# A minibinder against a gammaproteobacterial globin domain

An arginine stands out on the helical face of this target, a globin domain-containing protein from Gammaproteobacteria. Its side chain offers both a charged tip for pairing and a long stem for packing.

Target sequence: METLMNTQLIGQSWDQMAGKHEEMVSRFYDRFFNQYPDYKPLFSDTMARHKKKMVETLALLARVTEDTEIAHPHLVKMGSKHSEYKLEKEDLEKFKDVFLQVIEEYCVEWTDEYQEAWNEAFDKHIIPYMVHGMKMNHAH

Starting minibinder, 75 residues: NNYSENELKLKLIYKVIKIMKKRDYSEKRKILMLKEIIQILKNNGLMDKFEDMYKDLTEVLDPEIIEKVKKEILQ

In silico complex, binder last:
């Protein structure tokens, strides 16, 4: 029961933001760089491309939550592409914290269950598989 | 190197379509999901792959709706 509800909650929260996904991601990056300005130089000059890719990734991840194993190779590839910035797990945790702040502001209904579902998605799937990709690219 | 980034996106899109076939989503939600799929294909230069997905999409949405959404996004 809880697992099935959690996977549907991510898709439901994504639906609450329909029409505003690009705005939400833009607000995320604005807030992230305001709170952690040292990260801003690490991102490429093409922030519009980064924002668009983030919207695409989140849309796909939000739809496949009941079978997240299909998304793991994509997450590993994202991690390996970010290894050039020498990011670590703690950097991804900062991303998670700011993301959850912003998505709460964009959802009409935000409950402890939505928060828990996103925490689980980050802690059990997104962060571990991106970290794995970062470590694989650092391999000799 | 296994799969390109676009190949991984296409695998995820095909999975989303399979999920649409299995679950009893509202028509409104299926239209939102279709808009997302078409937008992703457009943004990545993959609209040639839409025809491969068309038969599967007609199993979850009327063809008239699919063509209307396609026209709206590609305009």
């Amino acid at each position: 029961m809880e697992t099935l509800m959690n996977t549907q909650l991510i898709g439901q929260s994504w639906d609450q933001m329909a029409g505003k996904h690009e705005e939400m991601v833009s607000r995320f990056y604005d807030r992230f760089f305001n709170q952690y300005p040292d990260y801003k130089p690490l991102f490429s000059d093409t922030m519009a491309r980064h924002k668009k890719k983030m919207v695409e990734t989140l849309a796909l991840l939000a739809r496949v939550t009941e079978d997240t194993e299909i998304a793991h190779p994509h997450l590993v590839k994202m991690g390996s592409k970010h290894s050039e910035y020498k990011l670590e797990k703690e950097d991804l945790e900062k991303f998670k914290d700011v993301f959850l702040q912003v998505i709460e502001e964009y959802c009409v209904e935000w409950t402890d269950e939505y928060q828990e579902a996103w925490n689980e998605a980050f802690d059990k799937h997104i962060i571990p598989y991106m970290v794995h990709g970062m470590k694989m690219n650092h391999a000799h | 190197n296994n799969y390109s980034e676009n190949e991984l996106k296409l695998k995820l899109i095909y999975k989303v379509i399979k999920i649409m076939k299995k679950r009893d989503y509202s028509e409104k939600r299926k239209i939102l999901m279709l808009k997302e799929i078409i937008q992703i294909l457009k943004n990545n230069g993959l609209m040639d792959k839409f025809e491969d997905m068309y038969k599967d999409l007609t199993e979850v949405l009327d063809p008239e709706i699919i063509e209307k959404v396609k026209k709206e996004i590609l305009q």

All structures and binding changes here were computed, and none was checked by experiment.

That arginine, target Arg63, formed a salt bridge with binder Glu36 and lay against binder Val16 and Met33. Nearby, the binder's first helix set Leu12 into a largely hydrophobic patch around target Leu60. At each step, a script made several swaps in the parent sequence, the best binder so far, and they were carried forward only if the variant improved on it.

## Step 1: Leu8Trp, Arg23Leu, Arg29Tyr

The prediction for Leu8Trp, Arg23Leu and Arg29Tyr was greatly impaired binding. On the first helix, Trp8 added target Ile70 and His74 to its contacts, while Leu23 in the loop reached target Leu4 and Thr7. On the second helix, however, Tyr29 gave up the salt bridge to target Asp15, a loss that may have outweighed the extra packing.

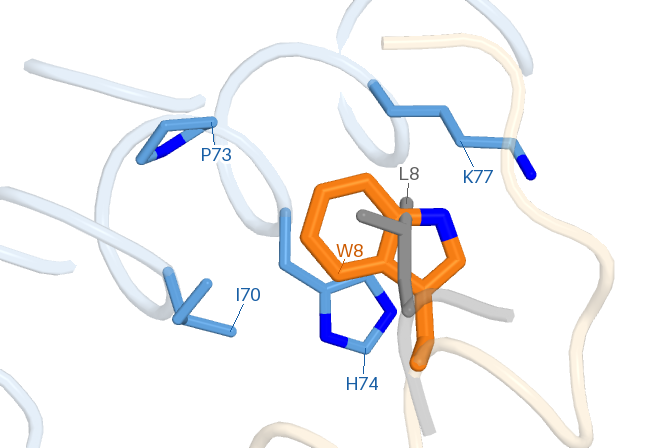
Leu8Trp, with the old side chain gray, the new one orange, and target Ile70, Pro73, His74 and Lys77 blue. Only one of the repeated predictions is pictured each time, with dashes for its possible hydrogen bonds; a bond that most other predictions lack is treated as absent in the text.

## Step 2: Val16Ile, Leu32Phe, Ile40Val

Computed affinity after Val16Ile, Leu32Phe and Ile40Val turned out far lower. Phe32 and Val40 kept their predecessors' partners, but Ile16 moved from target Arg63 to Leu60, and binder Asn43 lost its hydrogen bond to target Glu56. The changed shapes perhaps unsettled how the helices sat.

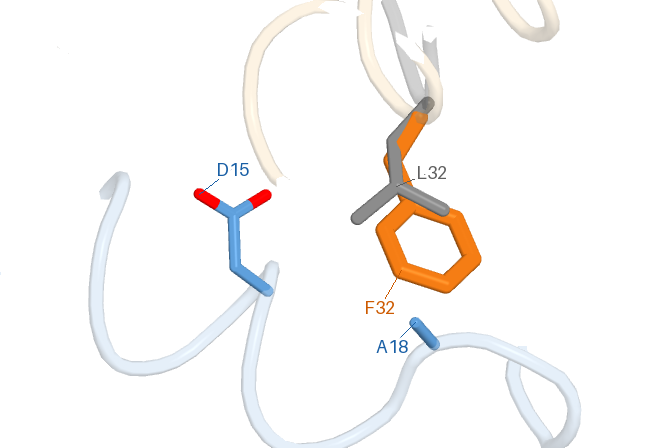
Leu32Phe beside target Asp15 and Ala18.

## Step 3: Glu5Gln, Leu8Ile

The Glu5Gln, Leu8Ile variant was predicted to be a much poorer binder. Early in the first helix, Glu5 had paired with target Lys53 and Lys81, whereas neutral glutamine only grazed Lys81. Ile8 traded target Pro73 for His74. The missing charge is a plausible cause, though it was not tested alone.

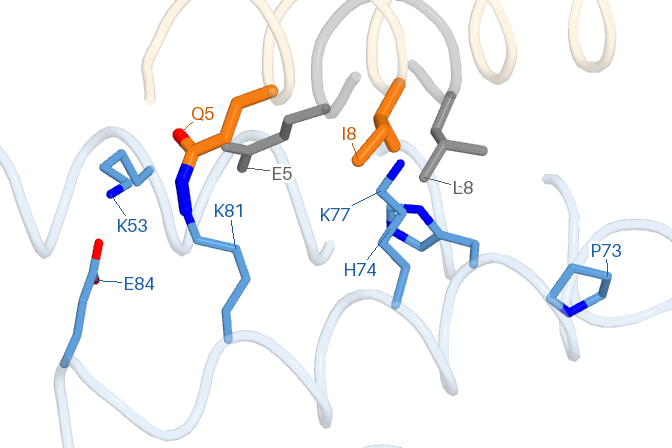
Leu8Ile and Glu5Gln near target Lys53, His74, Lys77 and Lys81.

## Step 4: Lys15Arg, Ile19Leu, Arg29Tyr

With Lys15Arg, Ile19Leu and Arg29Tyr, the binder was expected to bind far more weakly than the parent sequence. Lys15 and Arg29 had formed salt bridges with target Asp67 and Asp15, and Ile19 had rested on target Val64. No reliable pose emerged to show what replaced those contacts.

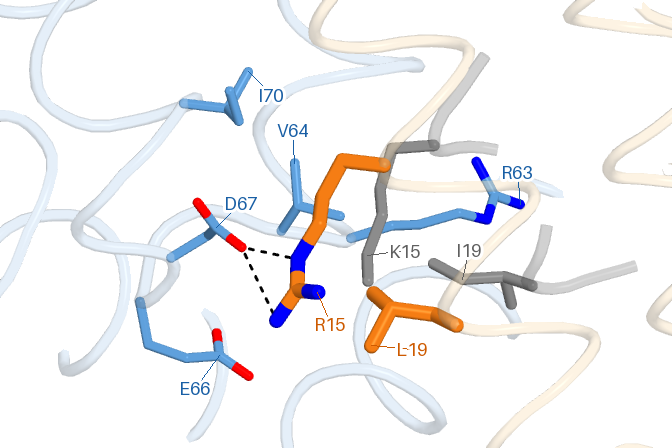
Lys15Arg and Ile19Leu near target Val64, Glu66, Asp67 and Ile70.

## Step 5: Tyr3Glu, Leu32Trp, Met33Glu

Modelling Tyr3Glu, Leu32Trp and Met33Glu gave severely impaired binding. The variant could not be placed with confidence. Tryptophan may have been too bulky where Leu32 met target Ala18, and glutamate, despite its complementary charge, may not have reproduced methionine's packing against target Arg63.

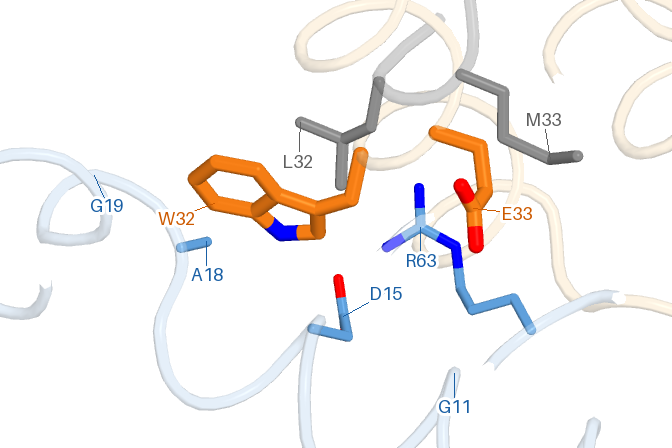
Leu32Trp and Met33Glu beside target Asp15, Ala18 and Arg63.

## Step 6: Tyr3Trp, Leu8Phe, Glu36Gln

Predicted affinity following Tyr3Trp, Leu8Phe and Glu36Gln fell steeply, and the pose became uncertain. The aromatic swaps added bulk near target Lys77. Glutamine at binder position 36 could still form hydrogen bonds in principle, but lacked the charge for a salt bridge to target Arg63.

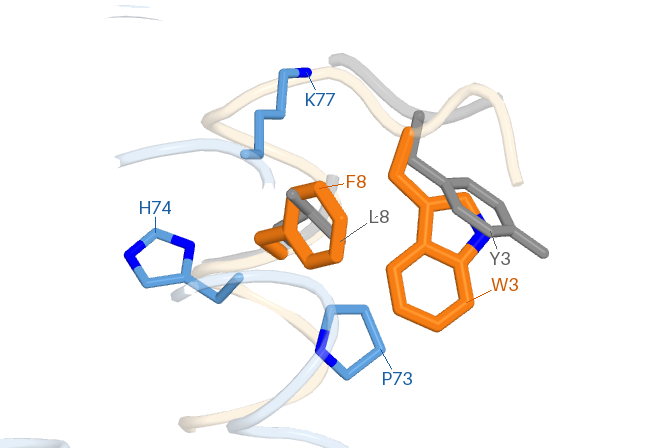
Leu8Phe and Tyr3Trp near target Pro73, His74 and Lys77.

## Step 7: Lys9Ile, Glu36Ser

For Lys9Ile with Glu36Ser, the computed verdict was a far weaker binder, with no dependable pose. Lys9 had paired with target Glu56, and Glu36 with target Arg63. Removing a charged anchor from both contacting helices was probably costly.

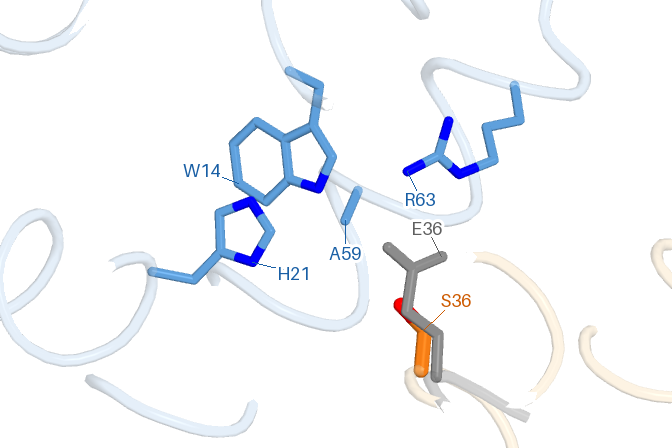
Glu36Ser among target Trp14, His21, Ala59 and Arg63.

## Step 8: Glu5Leu, Leu8Val

Glu5Leu and Leu8Val gave a binder modelled to hold much less tightly than the parent sequence. Leu5 lost the salt bridges to target Lys53 and Lys81, and Val8 exchanged target Pro73 and Lys77 for His74. Like step 3, this suggested that the lysine-rich end of the site prefers an acid.

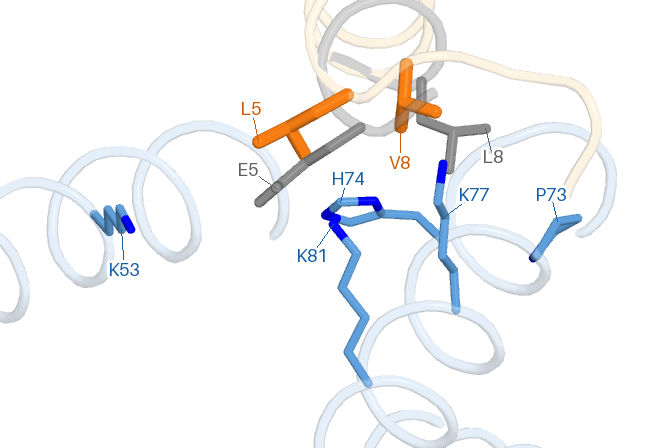
Leu8Val and Glu5Leu near target Lys53, His74, Lys77 and Lys81.

## Step 9: Leu12Tyr, Val16Gln

The calculation for Leu12Tyr and Val16Gln returned greatly impaired binding and no trustworthy pose. Leu12 had nestled among target Leu60, Val64, Ile70, Ala71 and His74. Tyrosine may have overfilled that patch, while Gln16 put a polar amide one helical turn away.

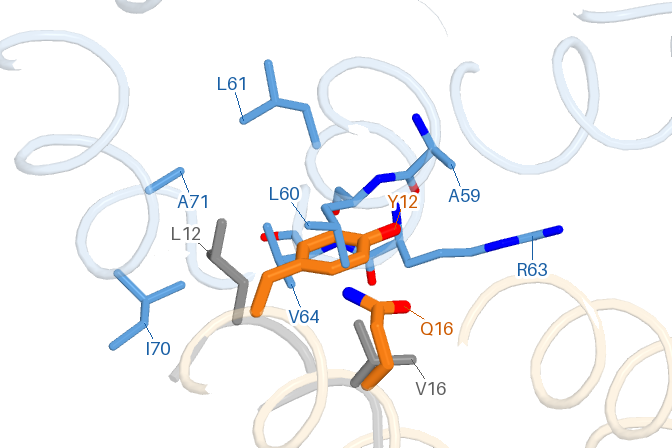
Leu12Tyr and Val16Gln laid onto the parent's pose, with target Leu60, Arg63, Val64 and Ile70.

## Step 10: Ile13His, Asn44Gln

Expected affinity after Ile13His and Asn44Gln was far lower. Ile13 had only brushed target Leu60, and Asn44 had hydrogen-bonded to target Glu56. A polar ring or a longer amide could have fitted badly, but without a settled pose the cause stayed open.

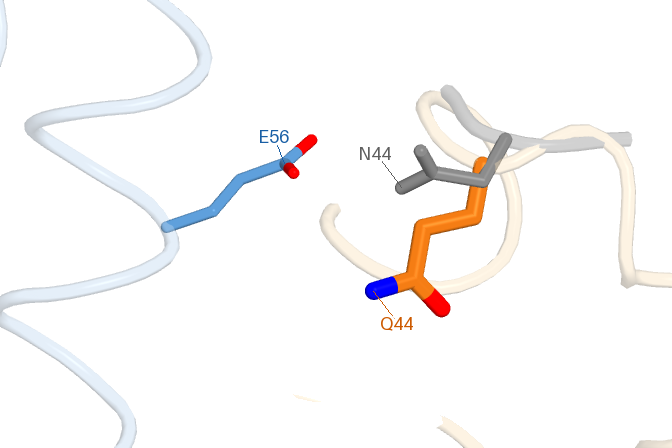
Asn44Gln laid onto the parent's pose, beside target Glu56.

## Step 11: Val16Glu, Ile19Met

The Val16Glu, Ile19Met variant was computed to be a much worse binder, and its placement was unresolved. The original branched side chains had packed against target Arg63, Val64 and Glu66. Partly burying a carboxylate there may have cost more than the arginine could repay.

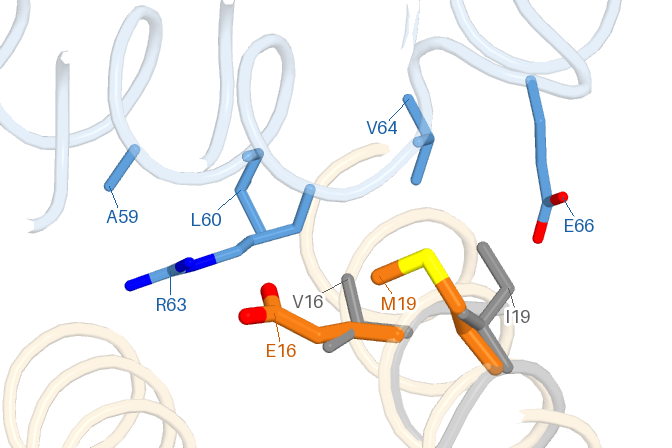
Ile19Met and Val16Glu laid onto the parent's pose, with target Leu60, Arg63, Val64 and Glu66.

## Step 12: Lys15Asp, Arg23Tyr, Arg29Trp

Carrying Lys15Asp, Arg23Tyr and Arg29Trp, the binder was predicted to bind far more weakly than the parent sequence. No convincing pose was found. The swaps stripped away the positive partners of target Asp15 and Asp67, and the new aspartate may have repelled the latter.

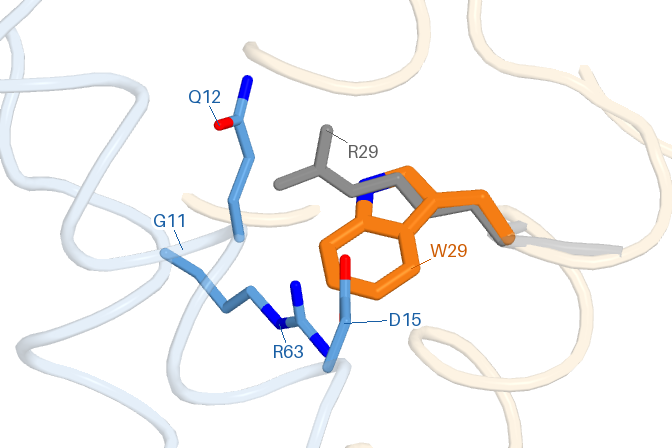
Arg29Trp laid onto the parent's pose, with target Gly11, Gln12, Asp15 and Arg63.

## Step 13: Glu5Asp, Ile19Leu, Arg23Lys

The prediction for Glu5Asp, Ile19Leu and Arg23Lys was sharply impaired binding. Asp5 still formed salt bridges, now to target Lys77 and Lys81. Leu19, though, lost the packing on target Val64 and Glu66, and Lys23 scarcely reached target Gln8. Ile19Leu also featured in step 4, making it a suspect, although it was never isolated.

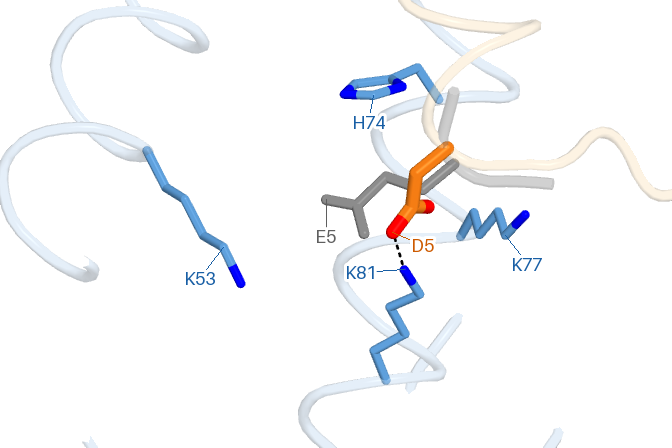
Glu5Asp near target Lys53, His74, Lys77 and Lys81.

## Step 14: Glu5Asp, Lys15Ser, Glu36Asp

Predicted affinity following Glu5Asp, Lys15Ser and Glu36Asp turned out higher, and this variant became the parent sequence. Asp5 kept the salt bridge to target Lys53. Ser15 left target Val64, Asp67 and Ile70 and hydrogen-bonded to His74 instead. Asp36 retained target Trp14 and Arg63 and added packing on Ala59.

Binder Ile13 and Val16 also settled onto target Leu60, although contacts with target Pro73 and Lys77 were lost. The shorter side chains may together have let the helices reseat.

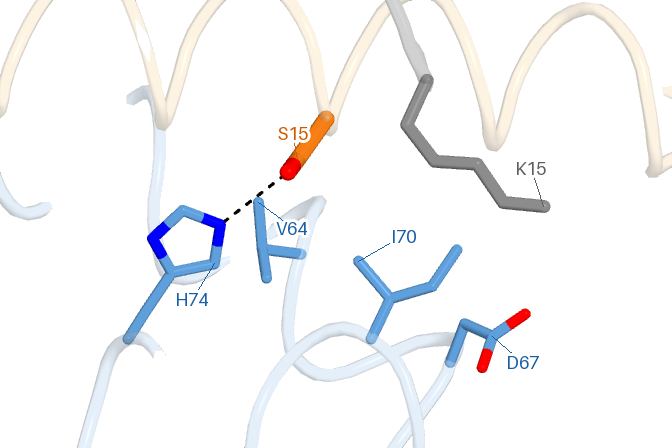
Lys15Ser among target Val64, Asp67, Ile70 and His74.

## Step 15: Lys9Tyr, Lys49Asp

For Lys9Tyr with Lys49Asp, the computed verdict was an improved binder, and both swaps were kept. Tyr9 replaced the salt bridge to target Glu56 with a hydrogen bond and packing. Binder Leu8 gained target Met78, and binder Asn44 a hydrogen bond to target Lys52. Position 49, on the third helix, made no lasting target contact before or after, so tyrosine seemed the likelier contributor, though an indirect charge effect remained possible.

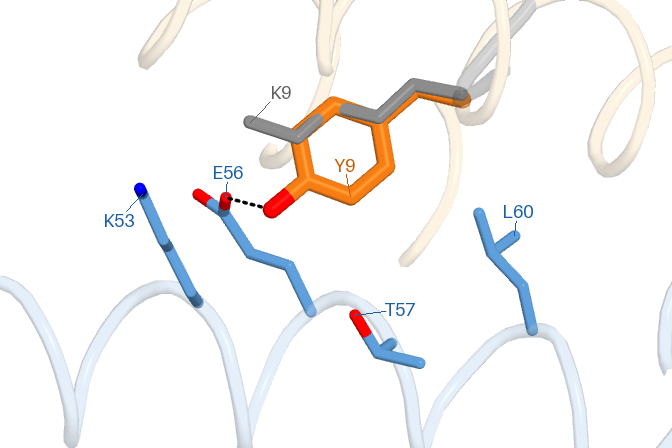
Lys9Tyr beside target Lys53, Glu56, Thr57 and Leu60.

## Step 16: Leu8Met, Leu12Met, Arg23Lys

With Leu8Met, Leu12Met and Arg23Lys, the binder was predicted to bind more strongly than the parent sequence, and the swaps were retained. Met12 held target Leu60 and His74 and also reached Leu61, perhaps because an unbranched, flexible chain follows that surface better. Met8 only skimmed target Met78 and Lys81, where leucine had packed. Lys23 preserved the hydrogen bond that arginine by then made to the backbone of target Glu66, and added contact with Asp67. Target Leu60 gained binder Tyr9 and lost Val16. No swap could be credited alone.

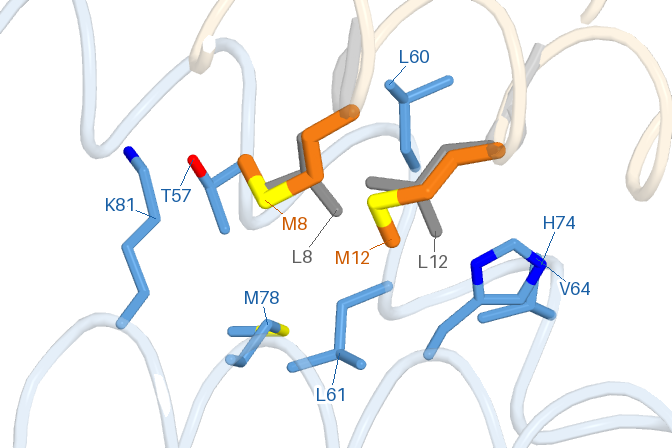
Leu12Met and Leu8Met among target Leu60, Leu61, His74, Met78 and Lys81.

## The final design and what the target favors

The best design came from step 16, with predicted binding far better than at the start. It carried Glu5Asp, Leu8Met, Lys9Tyr, Leu12Met, Lys15Ser, Arg23Lys, Glu36Asp and Lys49Asp.

Final sequence: NNYSDNEMYLKMIYSVIKIMKKKDYSEKRKILMLKDIIQILKNNGLMDDFEDMYKDLTEVLDPEIIEKVKKEILQ

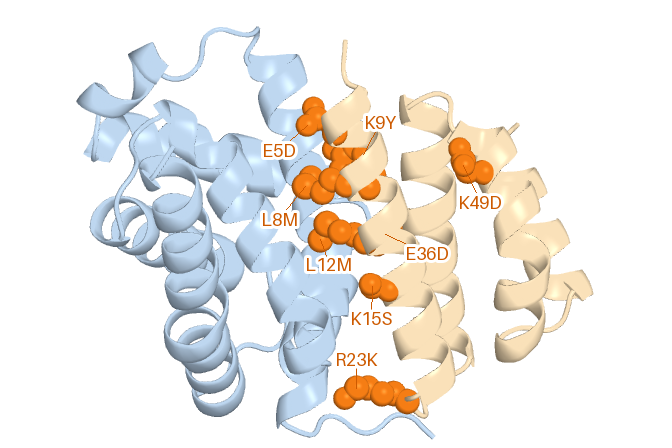
The final complex, with the target pale blue, the binder pale orange and the side chains changed from the start as orange spheres.

The predictions favored a nonpolar stripe on the binder's first helix: Met12 and Ile13 on target Leu60, Val16 on target Arg63, and Ile19 on target Val64 and Ile70. Around it they favored matched charges, with an acid at binder position 5 for target Lys53 and Lys81, another at 36 for target Arg63 and Trp14, and Arg29 for target Asp15 and Glu66. Neutral hydrogen-bonding side chains completed the interface, with binder Tyr9, Asn43 and Asn44 around target Glu56, and binder Ser15 at target His74.

Because swaps always came in groups, these preferences are inferences, and Glu5Asp and Arg23Lys each appeared in both a losing and a winning variant. With that caution, the predictions argued against neutralizing binder positions 5 or 36, making 13 or 16 polar, replacing Ile19, or putting aromatic bulk at 8, 12, 29 or 32.